Client: The target is a TusA-related sulfurtransferase from Alicyclobacillaceae, possibly a single domain of it: MDIAEQLVVHRSDAVLSIDAREAIRKGFHPRHEILQMVDEAPVGTLCEIHTPHRPGPLISAIQGMGLNVVTMEVEPGHWRLRAMKM

The starting binder is this nanobody: EVQLVESGGGLVQPGGSLTLSCAASGFTSSDYIMAWYRQAPGKKRELVAGITVGDRTFYADSVKGRFTISRDNAKNSVYLQMNSLRAEDTAVYYCAAFDLFSKRRTPWDYWGQGTLVTVSS

Modelled complex:
Amino acid sequence: MDIAEQLVVHRSDAVLSIDAREAIRKGFHPRHEILQMVDEAPVGTLCEIHTPHRPGPLISAIQGMGLNVVTMEVEPGHWRLRAMKM
Amino acid sequence: EVQLVESGGGLVQPGGSLTLSCAASGFTSSDYIMAWYRQAPGKKRELVAGITVGDRTFYADSVKGRFTISRDNAKNSVYLQMNSLRAEDTAVYYCAAFDLFSKRRTPWDYWGQGTLVTVSS
């Protein structure tokens, strides 16, 4: 089963948007797939990741890539992470 | 009222240099990630260079070693020094401000109107 296929992904020249909410609610753990997409994104890409709960391990992993990660709860059941690929 | 105003574009020969300026008003630019993007005819907008709140800089591979981004907080302005210009650098150059820490629903707050750079012999 390809966990990446459970993610809703939108790519443009300046934005990578990954919505992992449904995949995580179904019990998938897409941290590796998300990190791979962020790593592969071109410099200057705004990476935005949506999760149903605060994703502490994912935040730590992105910080470990040397990126500043900002998180907020947009509404109940919807967390948003932002990082600029550098 | 927030504005970003680019200037300094023009016609230049290959191998030449230009300095682009971006004057910010209505906000403190040092609180934002400031970046230059460019768009050539028929192409999508692409990053050129950026500077973080902590003054870390980042560049597209195509401009590394030729372009330098800098910030003058006293003038609330950002600059792009472009050296060794090539025909492929021809584009409209846009200044942008991004607030990663905003609680607003949209992350890309402000863009300028653009300044044209043409590199041609």
């Amino acid at each position: 089963m390809d966990i990446a296929e459970q993610l809703v992904v939108h790519r443009s020249d300046a934005v990578l948007s990954i919505d992992a909410r449904e995949a995580i609610r179904k019990g998938f753990h897409p941290r590796h797939e998300i990190l791979q997409m962020v790593d592969e994104a071109p410099v200057g890409t705004l990476c935005e990741i949506h999760t149903p709960h605060r994703p502490g391990p994912l935040i730590s992993a992105i910080q470990g890539m040397g990126l500043n990660v900002v998180t907020m709860e947009v509404e109940p059941g919807h967390w948003r992470l932002r990082a600029m690929k550098m | 009222e927030v504005q970003l105003v680019e200037s300094g574009g023009g016609l230049v020969q290959p191998g030449g240099s230009l300095t682009l300026s971006c004057a910010a008003s209505g906000f403190t630019s040092s609180d934002y990630i400031m970046a230059w993007y460019r768009q050539a005819p028929g192409k999508k907008r692409e990053l050129v260079a950026g500077i973080t709140v902590g003054d870390r800089t980042f560049y597209a591979d195509s401009v590394k070693g030729r372009f330098t981004i800098s910030r003058d907080n006293a003038k609330n302005s950002v600059y792009l020094q472009m050296n060794s210009l090539r025909a492929e650098d021809t584009a409209v150059y846009y200044c942008a401000a991004f607030d990663l820490f905003s609680k607003r629903r949209t992350p890309w707050d402000y863009w300028g109107q653009g300044t044209l750079v043409t590199v041609s012999s």

Where does it sit?

Consultant: Against the target's strands and adjoining loops, where hydrophobic Val43, Leu46, Val70, Met72, Met84 and Met86 lie beside charged Glu48, Arg80 and Arg82. Numbering is sequential along each chain, with no antibody scheme. All structures and binding outcomes here are computed rather than measured.

Client: Call the best design so far the baseline. Summarise the binding consequence of the binder replacement F58G.

Consultant: Reduced binding is predicted. In the binder's CDR2, Phe58 rests against target Val43, Met84 and Met86. With glycine, the binder cannot be placed reliably, which suggests that the ring helps anchor it on this hydrophobic patch. The start remains the baseline.

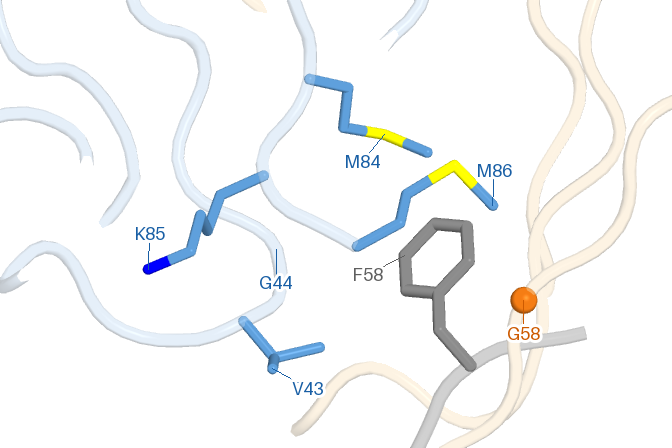
F58G beside target Val43, Met84 and Met86, with the old side chain gray, the new residue orange and the target's residues blue. The close-ups each come from a single predicted structure, whose polar contacts are dashed; the discussion ignores those that don't recur across predictions.

Client: Does F98M do anything to binding at all?

Consultant: Yes, it strengthens predicted binding and enters the baseline. The binder's Phe98, in CDR3, touches target Met84, while methionine reaches Leu46 as well. Its flexible chain may fit this pose more easily.

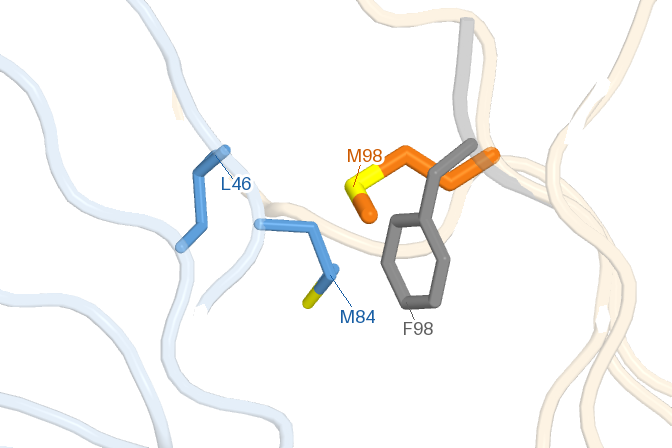
F98M with target Leu46 and Met84.

Client: Can you tell me how binding shifts, if at all, with W108I/D109V?

Consultant: It shifts upward in the prediction, and both are kept. In the baseline, binder Trp108 touches target Met84; isoleucine instead meets Val15, Leu46 and Glu48. Binder Asp109 has no stable contact, and valine only grazes target Val15 and Leu46. The framework gains contacts with target Asp13, Ala14 and Gly44, while CDR2 loses those with Val43 and Gly66. The binder seems to settle differently, though neither replacement can be credited alone.

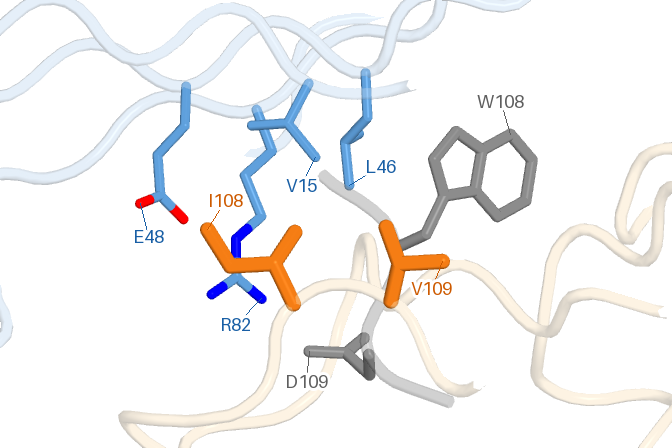
W108I/D109V near target Val15, Leu46, Glu48 and Arg82, with the old binder laid onto the new pose.

Client: What is the binding consequence of S29F/K103R?

Consultant: Enhanced binding is predicted, so both carry forward. Binder position 29, in CDR1, makes no lasting contact either way. Binder Arg103 keeps lysine's contact with target Met72 and adds a hydrogen bond to the Val74 backbone. Binder Phe58 also picks up target Val43 and Gly44. The trial cannot separate the two replacements' contributions.

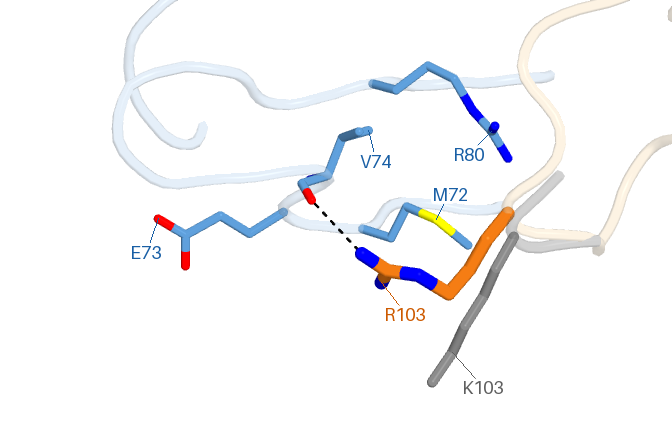
K103R with target Met72, Glu73 and Val74.

Client: Does M98F do anything to binding?

Consultant: Yes, it greatly strengthens predicted binding and becomes the baseline. The restored phenylalanine keeps methionine's contacts with target Leu46 and Met84 and adds Ala14, while binder Arg103 gains a hydrogen bond to the target's Glu73 backbone. The preference at this position has reversed, perhaps because the intervening replacements favor a pose that accommodates the ring better.

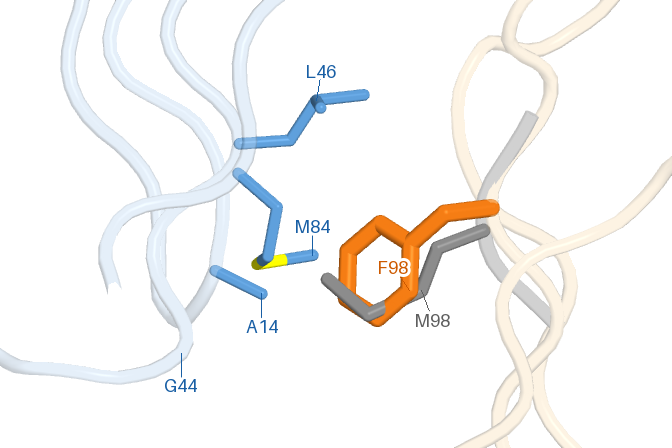
M98F with target Ala14, Leu46 and Met84.

Client: How does binding shift, if at all, with I33R/T57M?

Consultant: It shifts sharply downward in the model, and the pair is dropped. Binder Arg33 touches target Met84, as isoleucine does, plus Gly44, but binder Phe58 loses its hold on that methionine. Binder Met57 lacks threonine's faint contact with target Met86. A charge crowding the hydrophobic patch is a plausible cause, though it is not isolated.

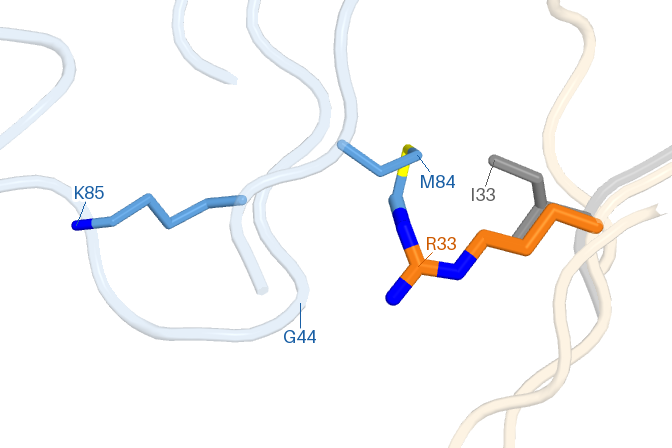
I33R with target Gly44, Met84 and Lys85.

Client: Does Y59F affect binding at all?

Consultant: Not really, it is predicted to be neutral, and the binder keeps Tyr59. Either ring only brushes target Val43, so the hydroxyl appears to contribute little.

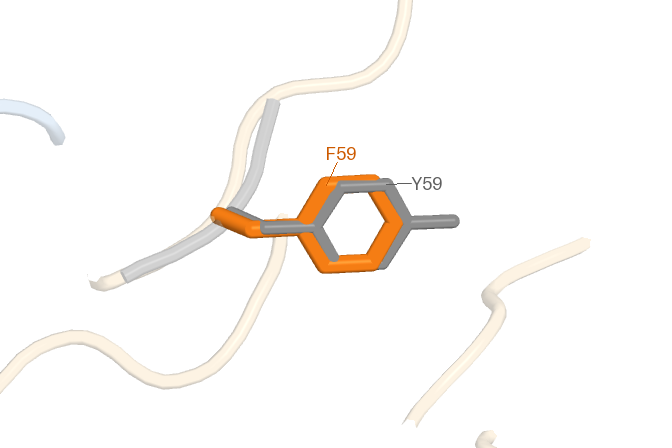
Y59F, with no target residue near enough to draw.

Client: Summarise what F101E/I108A means for binding.

Consultant: Reduced binding is expected, so neither is kept. Binder Glu101 still touches target Val70, as phenylalanine does, but brings a charge to a nonpolar neighbor. Binder Ile108 spans target Val15, Leu46, Glu48 and Arg82, whereas alanine reaches only Val15. From this trial alone, either replacement could be responsible.

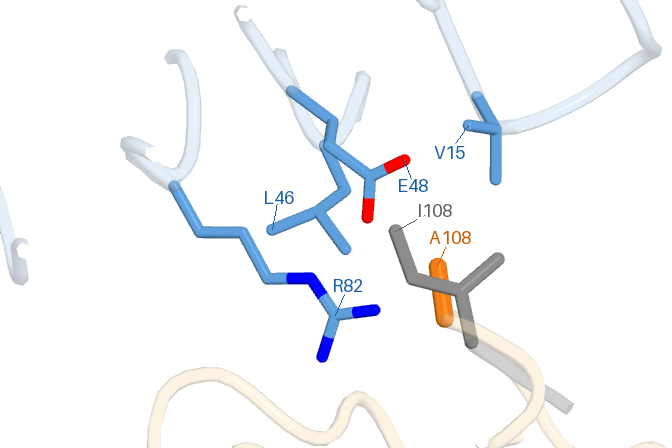
I108A with target Val15, Leu46, Glu48 and Arg82.

Client: Which way, if any, does binding shift with F58M/F101W?

Consultant: Downward, by prediction, and the baseline stands. Binder Met58 retains target Val43, Met84 and Met86, and binder Trp101 retains target Val70, so the contacts do not explain the drop. Phenylalanine's shape may fit better at one or both positions.

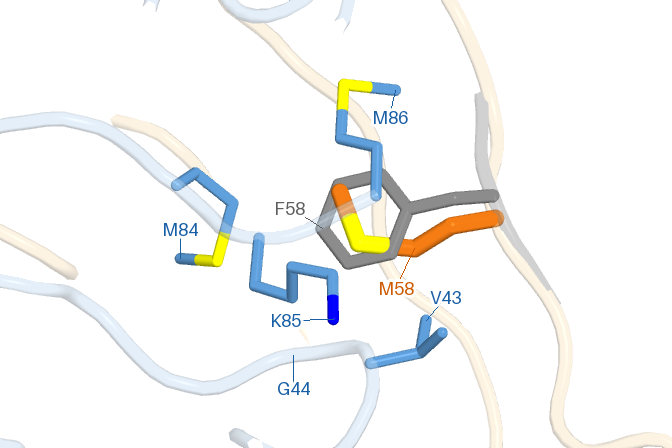
F58M with target Val43, Met84 and Met86.

Client: Does R103S do anything to binding?

Consultant: Not really, the computed result is about the same, and the binder keeps Arg103. Serine still touches target Met72 but loses the hydrogen bond to the Glu73 backbone, which suggests that bond is dispensable.

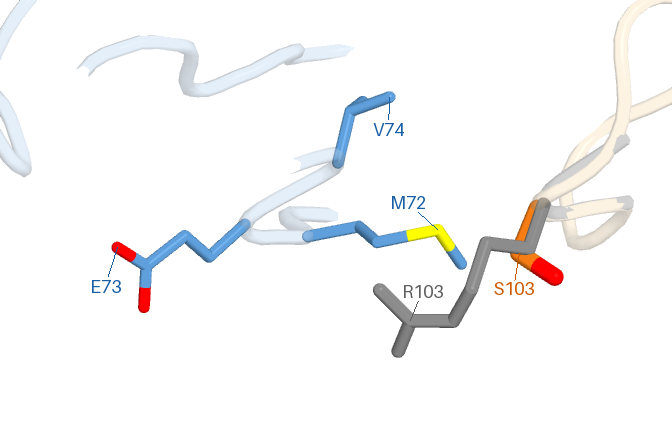
R103S with target Met72, Glu73 and Val74.

Client: Give me the binding consequence of T57Q.

Consultant: Essentially unaltered binding is predicted, so binder Thr57 stays. Glutamine gives up a glancing contact with target Met86, and binder Phe58 slips off target Val43, with no evident cost.

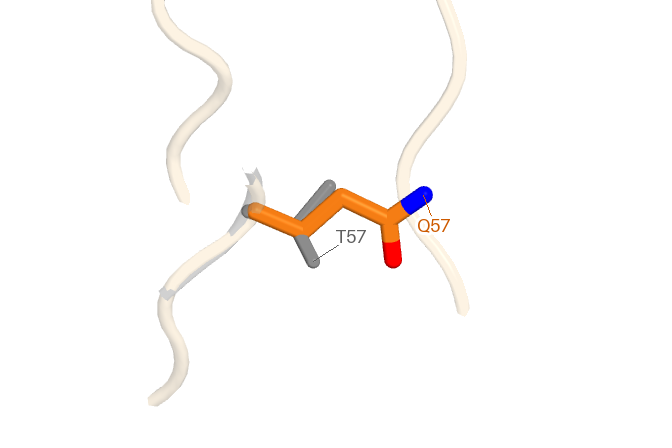
T57Q, with no target residue close enough to show.

Client: Can you tell me how binding shifts, if at all, with S102Y?

Consultant: It shifts downward in the prediction, and binder Ser102 is retained. Both residues hydrogen-bond to target Arg80 through their own backbone, so the contacts leave this unexplained. A bulky ring may be harder for this part of CDR3 to accommodate.

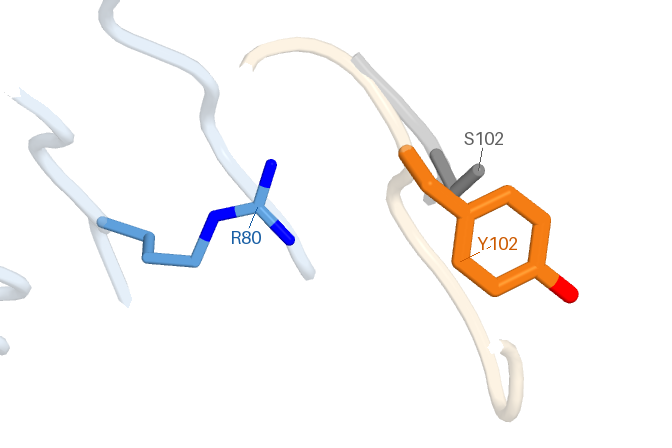
S102Y with target Arg80.

Client: Does R56L change binding at all?

Consultant: Not really, it is modelled as neutral, and binder Arg56 remains. Both side chains lie against target Met86. That contact probably uses arginine's hydrocarbon stem, which leucine can mimic without a charge.

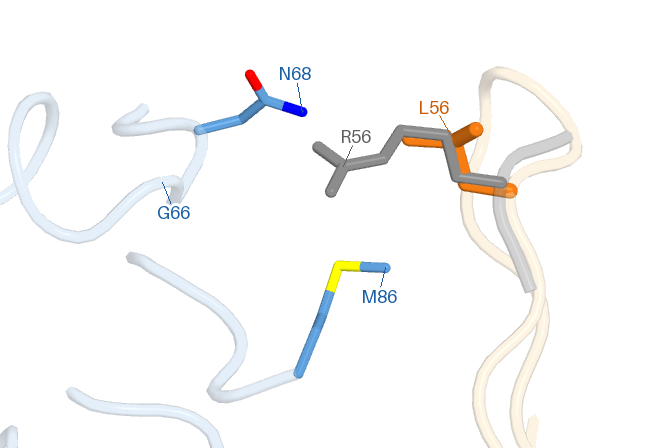
R56L with target Gly66, Asn68 and Met86.

Client: Summarise the binding consequence of F58D.

Consultant: Greatly reduced binding is predicted, and the replacement is discarded. Where the binder's Phe58 covers target Val43, Met84 and Met86, aspartate yields no trustworthy pose. A short, charged side chain is costly to take out of water, and this greasy patch presumably offers little in return.

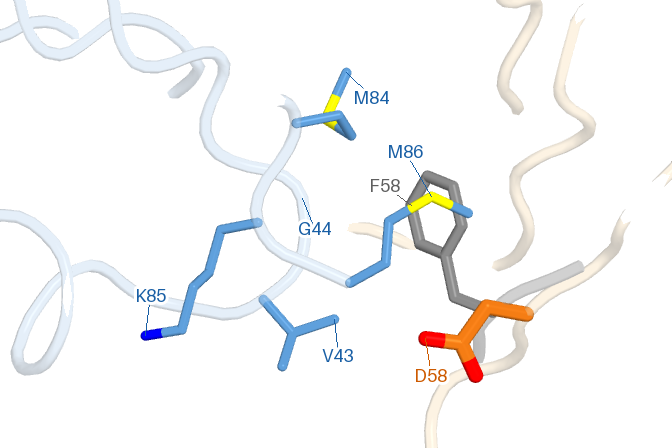
F58D with target Val43, Met84 and Met86.

Client: Does F58W/Y59E do anything to binding?

Consultant: Yes, it weakens predicted binding, so the baseline holds. Binder Trp58 keeps target Val43 and Met86 but loses Met84, and binder Glu59 no longer grazes target Val43. The binder's Leu47, Thr52 and Arg56 also lose their contacts with this patch. The larger ring may push its neighbors away, although the new charge could contribute.

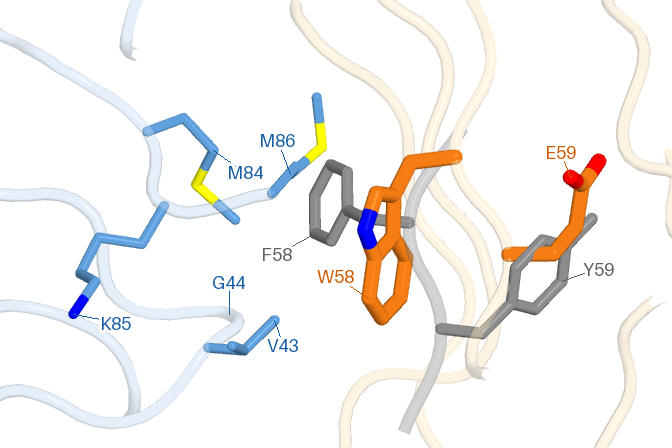
F58W/Y59E with target Val43, Met84 and Met86.

Client: How does binding shift, if at all, with R56F/F58L?

Consultant: Far downward in the prediction, and neither carries forward. Binder Phe56 touches target Met86 as arginine does. Leucine at binder position 58 gives up target Val43 and Met84, keeping only Met86, which binder Thr52 no longer reaches. Poorer coverage of the patch is a likely cause, but the replacements are not separated here.

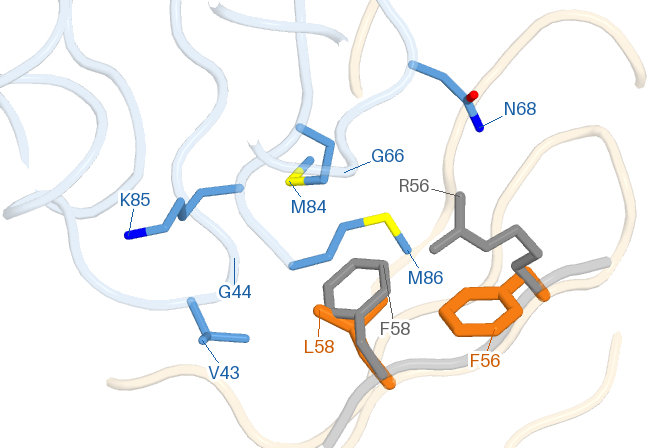
R56F/F58L with target Val43, Gly66, Met84 and Met86.

Client: What is the binding consequence of F101E alone?

Consultant: Reduced binding is predicted, so binder Phe101 stays. The contact with target Val70 persists and binder Leu100 gains target Leu46, so lost contacts are no explanation. A carboxylate is probably a poorer partner for valine than a phenyl ring. This replacement could be enough to account for the earlier F101E/I108A result.

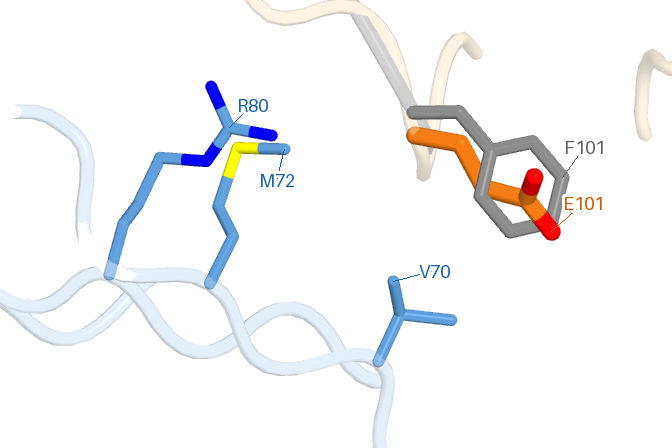
F101E with target Val70, Met72 and Arg80.

Client: Does I108S do anything to binding at all?

Consultant: Not really, it is predicted to be neutral, and binder Ile108 stays. Serine only skims target Val15, Leu46, Glu48 and Arg82, where isoleucine sits snugly, and binder Arg103 loses target Met72. Evidently a side chain can touch a broad surface without being essential.

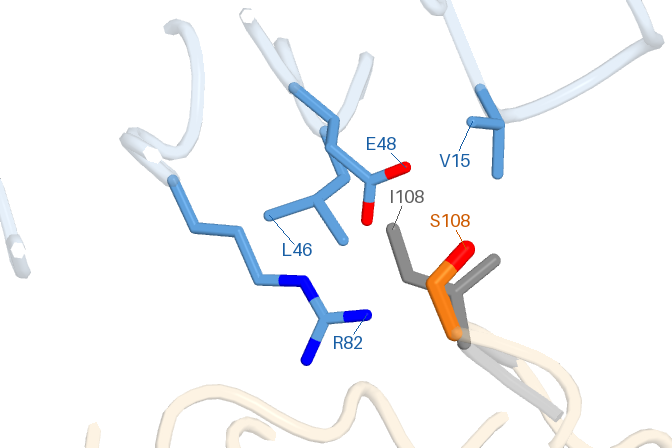
I108S with target Val15, Leu46, Glu48 and Arg82.

Client: Which design comes out best overall?

Consultant: The one carrying S29F/K103R/W108I/D109V, with position 98 back at phenylalanine. It is predicted to bind far better than the start, with a confidently modelled interface: EVQLVESGGGLVQPGGSLTLSCAASGFTFSDYIMAWYRQAPGKKRELVAGITVGDRTFYADSVKGRFTISRDNAKNSVYLQMNSLRAEDTAVYYCAAFDLFSRRRTPIVYWGQGTLVTVSS

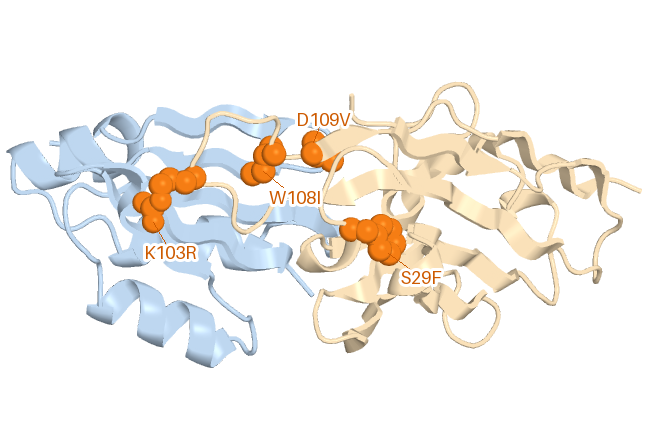
The whole final complex, with the target pale blue, the binder pale orange and the side chains that differ from the start as orange spheres.

Client: What does this target want from a binder?

Consultant: The predictions favor well-fitted phenyl rings on its hydrophobic surface. The clearest is binder Phe58 over target Val43, Met84 and Met86: every variant replacing it fares worse, alone or paired. They also favor binder Phe101 against target Val70 and, in the final setting, binder Phe98 against target Ala14, Leu46 and Met84.

Polar contacts surround these rings in the model. The CDR3 backbone hydrogen-bonds to target Arg80 and Arg82, while binder Asp99 and Arg45 form salt bridges with target Arg82 and Asp13 respectively, though no trial tests those bridges. Binder positions 56, 57, 59, 103 and 108 each tolerate a replacement, so they appear less demanding.

The predictions argue against glycine or aspartate at binder position 58, glutamate at 101 and tyrosine in place of the small serine at 102. With less certainty, they also favor keeping the binder's hydrophobic Ile33 beside target Met84, and keeping new charges off that patch.